Student: The target is a bacterial FeS cluster biogenesis domain-containing protein, and the binder is a nanobody.

Target: MFGLTTDEVKVTAAAREHLKRVVGGHAGLRLMILKGKGCGGNEYDLRGVTNDTIDPTDDRLEVEEGLTIFIPKTDVLMLFGTTIDYVEDSVGNRRIEIINPNEKGKCGCGLSVSF

Starting binder: QVQLVESGGGSVQAGGSLRLSCAASGYTYRVVPMAWFRQAPGKGDERVAVINIGNGNTNYADSVKGRFTISQDNAKNTVYLQMNSLKPEDTALYYCASASTDPDGDYELNWGQGTQVTVSS

Predicted structure:
Amino acid sequence: MFGLTTDEVKVTAAAREHLKRVVGGHAGLRLMILKGKGCGGNEYDLRGVTNDTIDPTDDRLEVEEGLTIFIPKTDVLMLFGTTIDYVEDSVGNRRIEIINPNEKGKCGCGLSVSF
Amino acid sequence: QVQLVESGGGSVQAGGSLRLSCAASGYTYRVVPMAWFRQAPGKGDERVAVINIGNGNTNYADSVKGRFTISQDNAKNTVYLQMNSLKPEDTALYYCASASTDPDGDYELNWGQGTQVTVSS
């Protein structure tokens, strides 16, 4: 099991506050890159995991008490330097934003990315 | 085909130094993060150091901070791991990894075969 540090994947204060609520009763959240999605070919996914569903080969980022982020071994290098933020869009809706320096760009739909 | 070739491993006394190299070739599109990992007998893999080739940002495992330095030579497509103040606990197979992209926007992980480092007390 690889240990991550908050220097490898950053989680802003706003995101920490929000994600602790999203975790709820789960063991943590799993950040993945889903392939075969949208015009960019890839999408980020962040979902809850329980002790029964944790993949023991995932990297683990212990952001703070009550918030652990799991990252698949296959995605960890592509996510290096990523910041997870919680932002307000142009119509006032709030969402998690994945700011990843390794992206080439985002598709026009805004949901998919290319590398 | 992306290929990663490690070199520079060997045996050294505790307190000594070694410099590992990971030469990369065959990239089809653009340069992405590279990392050094190690596998000690009976233990899982540990990510030792990471460098983002594009912006130069680095990170290290706590076990090696202050002793190991990852660096790059853009002209040679090579990443180095300078290992100082070596300890017997650093004995492991050291291998490099890279994420590479293609023009379709996909990515793949690439792994080297590894180079053995043995630190005797």
């Amino acid at each position: 099991m690889f240990g991550l540090t908050t220097d490898e994947v950053k989680v802003t204060a706003a995101a920490r506050e929000h994600l602790k609520r999203v975790v709820g009763g789960h063991a943590g959240l799993r950040l993945m890159i889903l392939k075969g999605k949208g015009c960019g070919g890839n999408e980020y996914d962040l979902r809850g995991v329980t002790n029964d569903t944790i993949d023991p080969t995932d990297d683990r980022l212990e952001v703070e008490e009550g918030l652990t982020i799991f990252i698949p071994k296959t995605d960890v290098l592509m996510l290096f330097g990523t910041t997870i933020d919680y932002v307000e869009d142009s119509v006032g809706n709030r969402r998690i934003e994945i700011i990843n320096p390794n992206e080439k760009g985002k598709c026009g739909c805004g949901l998919s990315v290319s590398f | 085909q992306v290929q990663l070739v490690e070199s520079g491993g060997g045996s050294v006394q505790a307190g000594g130094s070694l410099r590992l190299s990971c030469a990369a070739s065959g990239y089809t599109y653009r340069v992405v993060p590279m990392a050094w990992f190690r596998q000690a007998p009976g233990k899982g893999d540990e990510r030792v150091a990471v460098i983002n080739i594009g912006n130069g940002n680095t990170n290290y495992a706590d076990s090696v901070k202050g002793r190991f330095t990852i660096s790059q030579d853009n002209a040679k497509n090579t990443v180095y791991l300078q290992m100082n103040s070596l300890k017997p606990e650093d004995t492991a197979l050291y291998y490099c990894a890279s994420a590479s992209t293609d023009p379709d926007g996909d990515y793949e992980l690439n792994w080297g075969q590894g180079t053995q480092v043995t630190v005797s007390s």

How does it sit?

Tutor: All structures and outcomes here are model predictions, plausible but never measured. Numbering is sequential along each chain, not an antibody scheme.

The binder's Pro33, Tyr107 and Leu109 lie against a target helix bearing Leu77 and Met78, while its Val50 and Asn52 cover nearby Phe80. CDR3 also reaches the target's terminal Phe115. In the framework, Phe37 meets target Phe2, and Arg47 forms salt bridges with target Glu8 and Asp59.

Student: What do the binder mutations Tyr29Phe and Pro103Tyr do to the strength of the complex?

Tutor: Nothing notable is predicted. In CDR1, Phe29 rests on target Lys104 as tyrosine does, so the hydroxyl seems dispensable here. In CDR3, Tyr103 loses proline's backbone hydrogen bond to that lysine. The starting design remains the parent sequence.

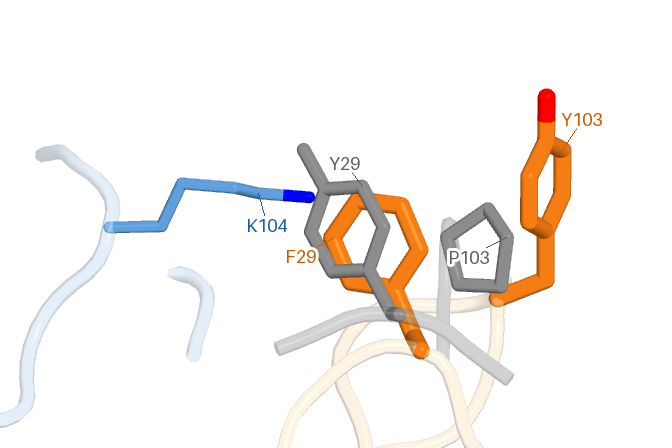
Tyr29Phe and Pro103Tyr beside target Lys104, with old side chains gray, new ones orange and target residues blue. In every panel, a dashed line is a polar contact in that particular model; the discussion ignores those that don't recur across predictions.

Student: How do Asn55Tyr and Ala99Ser affect the bound state?

Tutor: It is predicted to be destabilised. In the parent, CDR2's Asn55 grazes target Pro101, and CDR3's Ala99 grazes target Leu77 and Met78. A hydroxyl might suit those greasy neighbours poorly, but this candidate has no reliable pose, so the cause stays open.

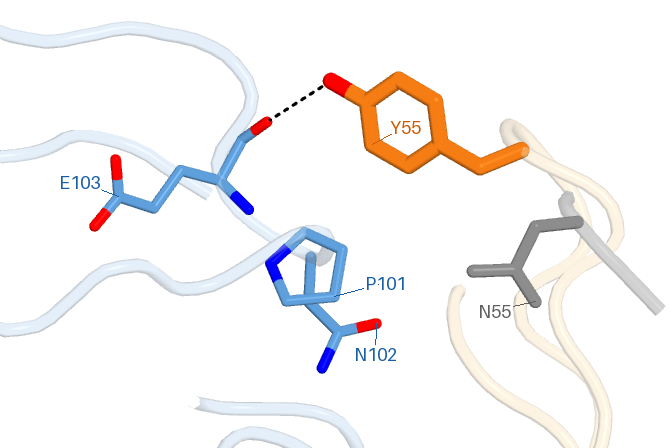
Asn55Tyr near target Pro101, Asn102 and Glu103.

Student: Would Pro33Val with Asn57Arg strengthen the grip?

Tutor: Yes, the model expects stronger binding. Pro33 in CDR1 touches target Leu77, whereas branched, nonpolar valine reaches Phe80 too. Binder Val32 and Ala35 also settle against the helix. In CDR2, Asn57 only brushes Phe80, and its replacement brings positive charge near target Lys10. Better packing may outweigh that repulsion, though neither mutation is isolated. Both enter the parent sequence.

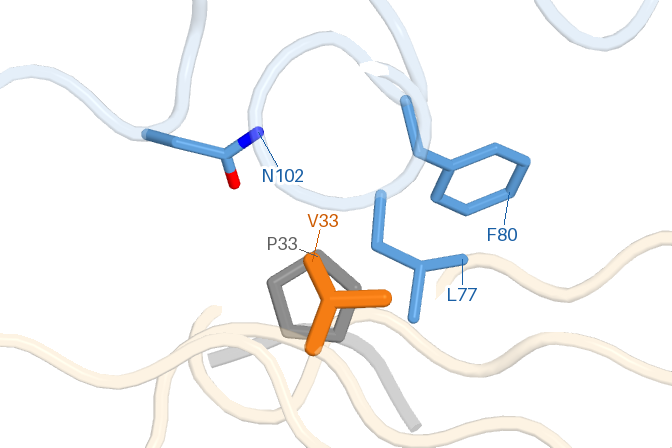
Pro33Val with target Leu77, Phe80 and Asn102.

Student: Does the Asn52Ala candidate gain or lose affinity?

Tutor: It gains predicted affinity and becomes the parent sequence. Alanine gives up this CDR2 position's hydrogen bond to target Asn102 but stays against Phe80. A small nonpolar group probably suits the ring better than an amide, which is costly to strip of water.

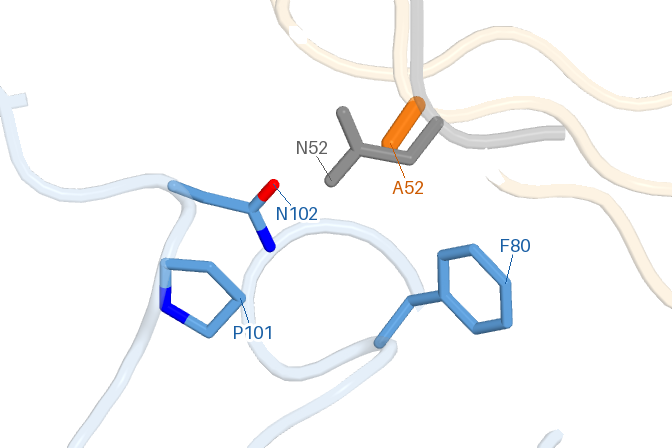
Asn52Ala with target Phe80, Pro101 and Asn102.

Student: What does Val32Leu do to the complex?

Tutor: It weakens it in the prediction. This CDR1 valine fits against target Met78 and Asn102, while leucine keeps only Met78. Both are hydrophobic, so shape is the likely difference. Valine stays.

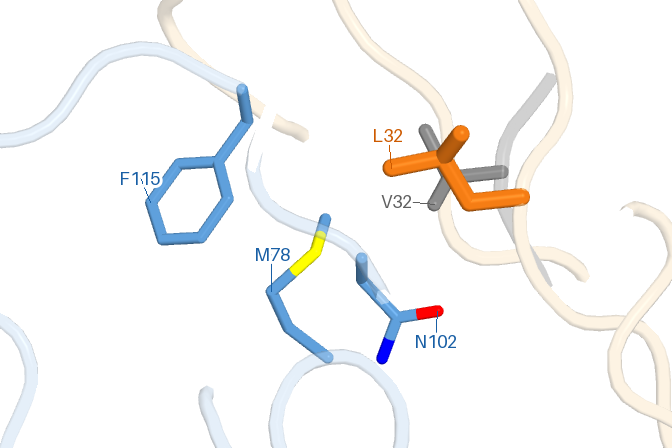
Val32Leu with target Met78, Asn102 and Phe115.

Student: How would you characterise the impact of Gly54Lys?

Tutor: The modelled bound state is essentially unaltered. Neither residue at this CDR2 position holds a steady contact. Elsewhere, binder Arg47 regains a salt bridge to target Asp59 that lapses with Asn52Ala, without evident benefit. Glycine stays.

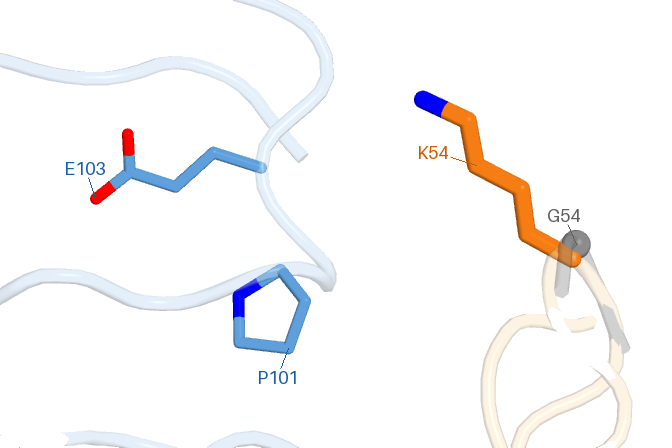
Gly54Lys near target Pro101 and Glu103.

Student: Would Thr58Ser tighten the hold?

Tutor: No, predicted binding stays roughly where it is. Both side chains in CDR2 merely skim target Phe80, so threonine's extra methyl seems to add little. The parent is kept.

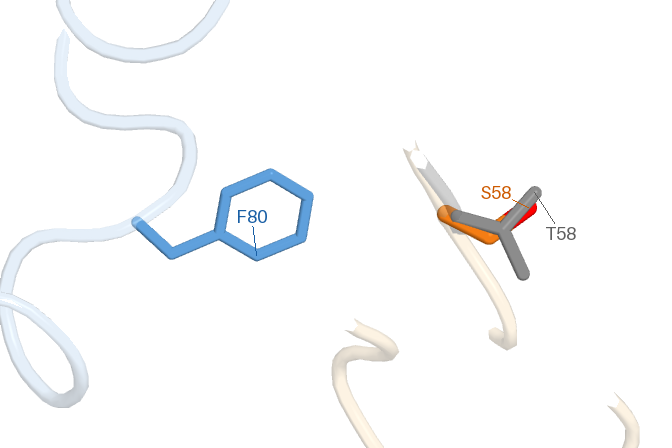
Thr58Ser beside target Phe80.

Student: Is affinity gained or lost with Arg30Ile and Val32Leu together?

Tutor: It is predicted to be lost. In the parent, CDR1's Arg30 hydrogen-bonds to the backbone of target Phe115, which an isoleucine side chain cannot do. Leu32 again misses target Asn102. Since Val32Leu is unfavourable alone, arginine's own contribution is uncertain. Neither is kept.

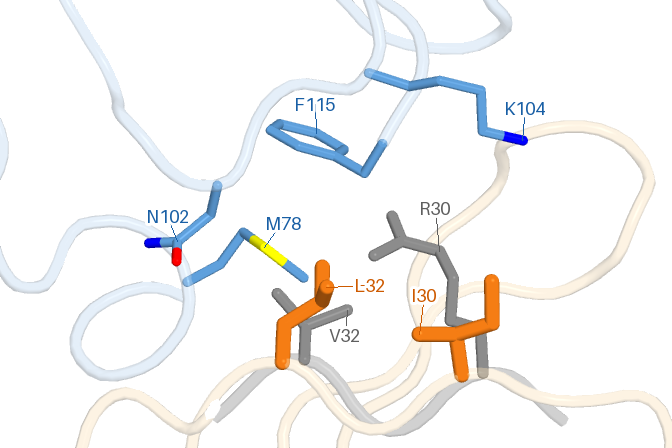
Val32Leu and Arg30Ile with target Met78, Asn102, Lys104 and Phe115.

Student: What does Ala35Gly do to binding strength?

Tutor: It lowers it, the model says. The methyl of Ala35, at the end of CDR1, presses on target Leu77, and glycine loses that contact. It probably leaves a gap and loosens the backbone, so alanine stays.

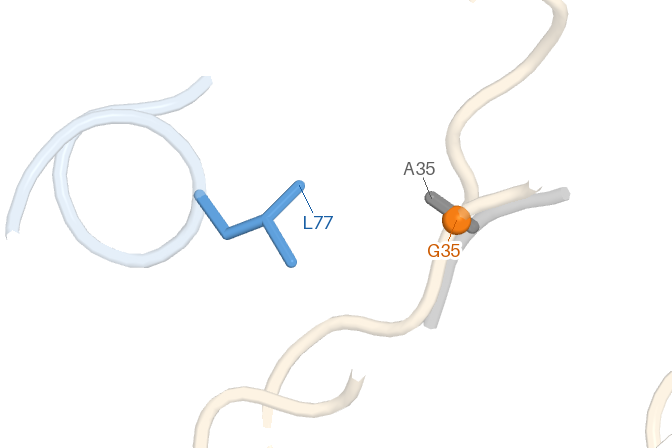
Ala35Gly beside target Leu77.

Student: How does the bound state respond to Ala97Lys?

Tutor: Its computed stability hardly changes. At the base of CDR3, either residue only grazes target Leu77. Binder Ala99 loses its packing on the helix while Arg47 and Arg57 gain polar contacts, perhaps in compensation. The parent stands.

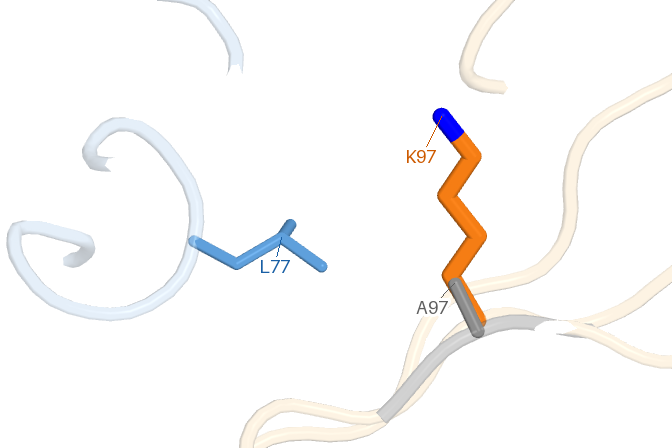
Ala97Lys near target Leu77.

Student: Would Ser100Val with Tyr107His improve the grip?

Tutor: No, it is expected to stay similar. Position 100 in CDR3 just brushes target Met78 either way. Histidine keeps tyrosine's packing on target Ile33, Lys35 and Met78 and its hydrogen bonds to Lys35 and Asp75. It trades contact with Phe115 for a hydrogen bond to Asn42. Either polar ring seems workable, and the parent is unchanged.

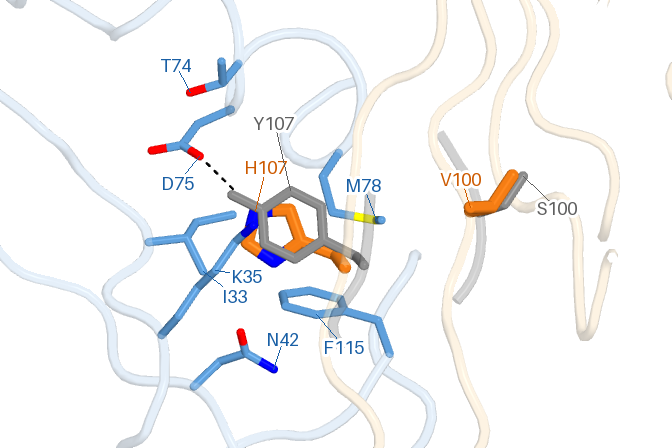
Tyr107His and Ser100Val with target Ile33, Lys35, Asn42, Asp75, Met78 and Phe115.

Student: Tell me whether Thr101Gly gains or loses affinity.

Tutor: It gains affinity in the model. This CDR3 threonine lies against target Phe115 and hydrogen-bonds to its backbone, whereas glycine hardly touches it. In CDR1, however, Tyr29 now hydrogen-bonds to target Lys104, and Arg30 switches from the backbone of Phe115 to that of Asn102 and Glu103. Extra room or flexibility may let the loops settle better. This is the new parent sequence.

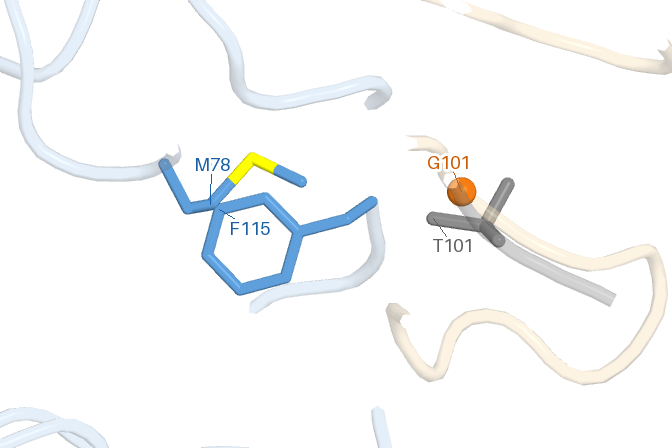
Thr101Gly with target Met78 and Phe115.

Student: What does Thr58Ser do to the complex on this parent?

Tutor: Nothing notable, by the prediction. Serine still only skims target Phe80. Binder Asn59 gains a hydrogen bond to target Thr5 and binder Glu46 meets target Phe2, with no clear payoff. Threonine stays.

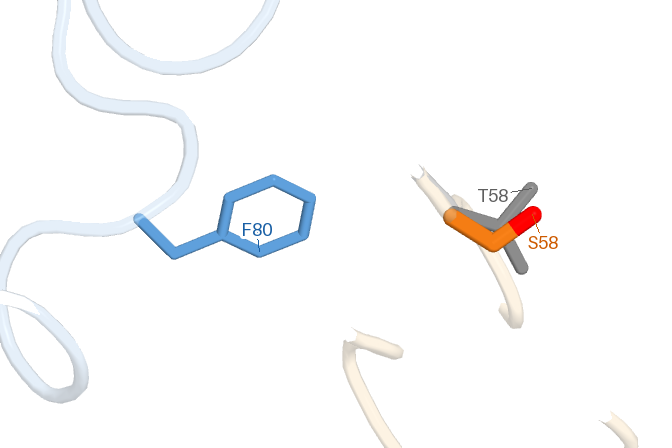
Thr58Ser next to target Phe80.

Student: What is the impact of Thr28Gly with Gly54Lys?

Tutor: The bound state is predicted to be about as stable. Neither position, in CDR1 or CDR2, steadily touches the target before or after. Binder Tyr29 and Arg30 lose some contacts while Tyr107 gains some on the helix, which may balance out. The parent is retained.

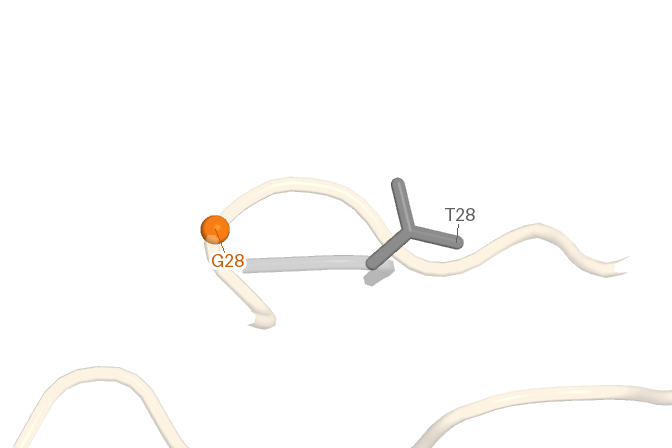
Thr28Gly, with the old binder laid onto the new pose and no target residue close enough to draw.

Student: Would Asp102Phe with Leu109Glu strengthen the grip?

Tutor: No, the predicted grip weakens. In CDR3, Phe102 makes a backbone hydrogen bond to target Lys104, which aspartate only brushes. Leu109 rests on target Thr74 and Leu77; glutamate keeps those contacts and adds hydrogen bonds to the helix backbone. But it puts a charge beside hydrophobic residues and acidic Asp75, a plausible penalty. Binder Tyr29 and Arg30 lose contacts too. Either mutation could be responsible, and neither is kept.

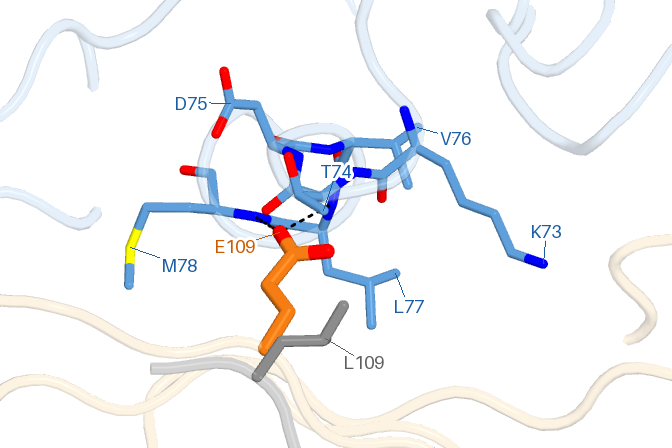
Leu109Glu against the target helix from Lys73 to Met78.

Student: Does Gly54Lys alone gain or lose affinity on this parent?

Tutor: Neither; computed affinity is about the same. Like glycine, lysine finds no steady partner and presumably faces solvent. The parent stays.

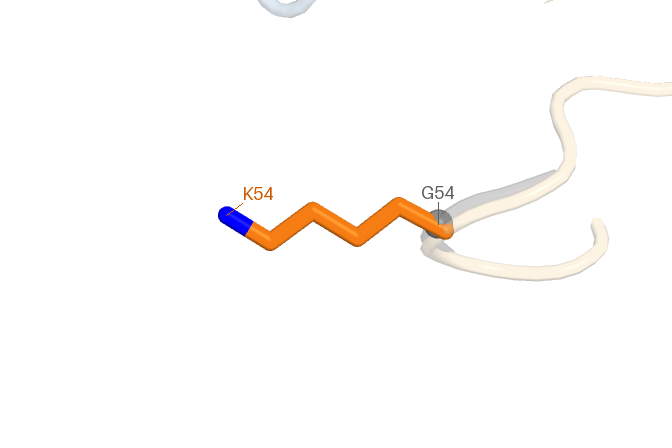
Gly54Lys, with no target residue close enough to draw.

Student: What do Ala35Pro and Ala97Val do to the complex?

Tutor: They are predicted to weaken it. Pro35 still touches target Leu77 and Val97 still grazes it, but binder Val33 slips off that leucine and Tyr29 loses its hydrogen bond to target Lys104. Proline lacks a backbone NH and may distort the strand, although valine could contribute. Neither is kept.

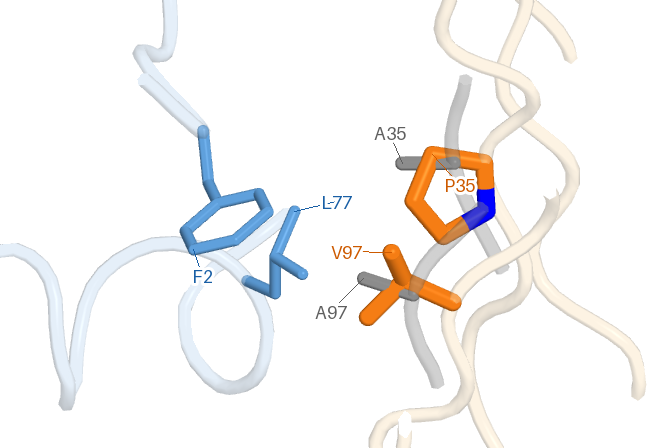
Ala35Pro and Ala97Val with target Phe2 and Leu77.

Student: Which design is best overall?

Tutor: The one carrying Pro33Val, Asn52Ala, Asn57Arg and Thr101Gly. It is predicted to bind far better than the start, with a confidently modelled interface.

Final binder: QVQLVESGGGSVQAGGSLRLSCAASGYTYRVVVMAWFRQAPGKGDERVAVIAIGNGRTNYADSVKGRFTISQDNAKNTVYLQMNSLKPEDTALYYCASASGDPDGDYELNWGQGTQVTVSS

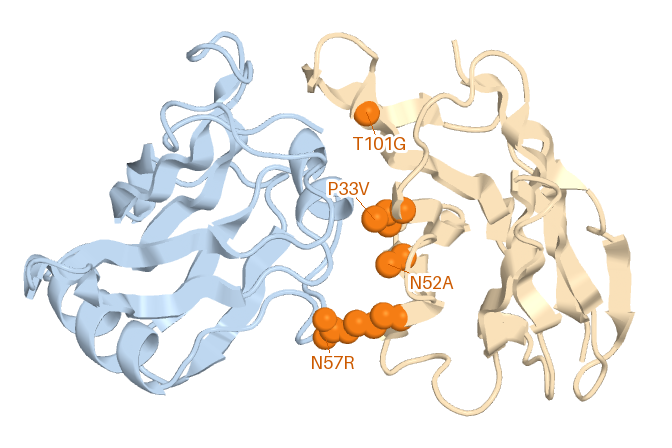
The whole final complex, with the target pale blue, the binder pale orange and side chains that differ from the start as orange spheres.

Student: So what does this target want from a binder?

Tutor: The predictions favor compact nonpolar side chains over its Leu77, Met78 and Phe80: the binder's Val32, Val33, Ala35, Val50, Ala52 and Ala99, flanked by Phe37 and Leu109. They favor glycine at binder position 101 and accept tyrosine or histidine at 107, where a ring can both pack and hydrogen-bond.

Around that patch, the best model has binder Tyr29 and Arg30 hydrogen-bonding to the target loop from Asn102 to Lys104. Binder Arg47 pairs with target Glu8 and Asp59, and binder Asp106 with target Lys35. The substitutions at binder positions 54 and 58 make little difference.

The predictions disfavor leucine at 32 and glycine at 35. Proline at 35 and glutamate at 109 are also suspect, though each appears only alongside another mutation. Close fit on the hydrophobic patch seems to matter more than extra hydrogen bonds.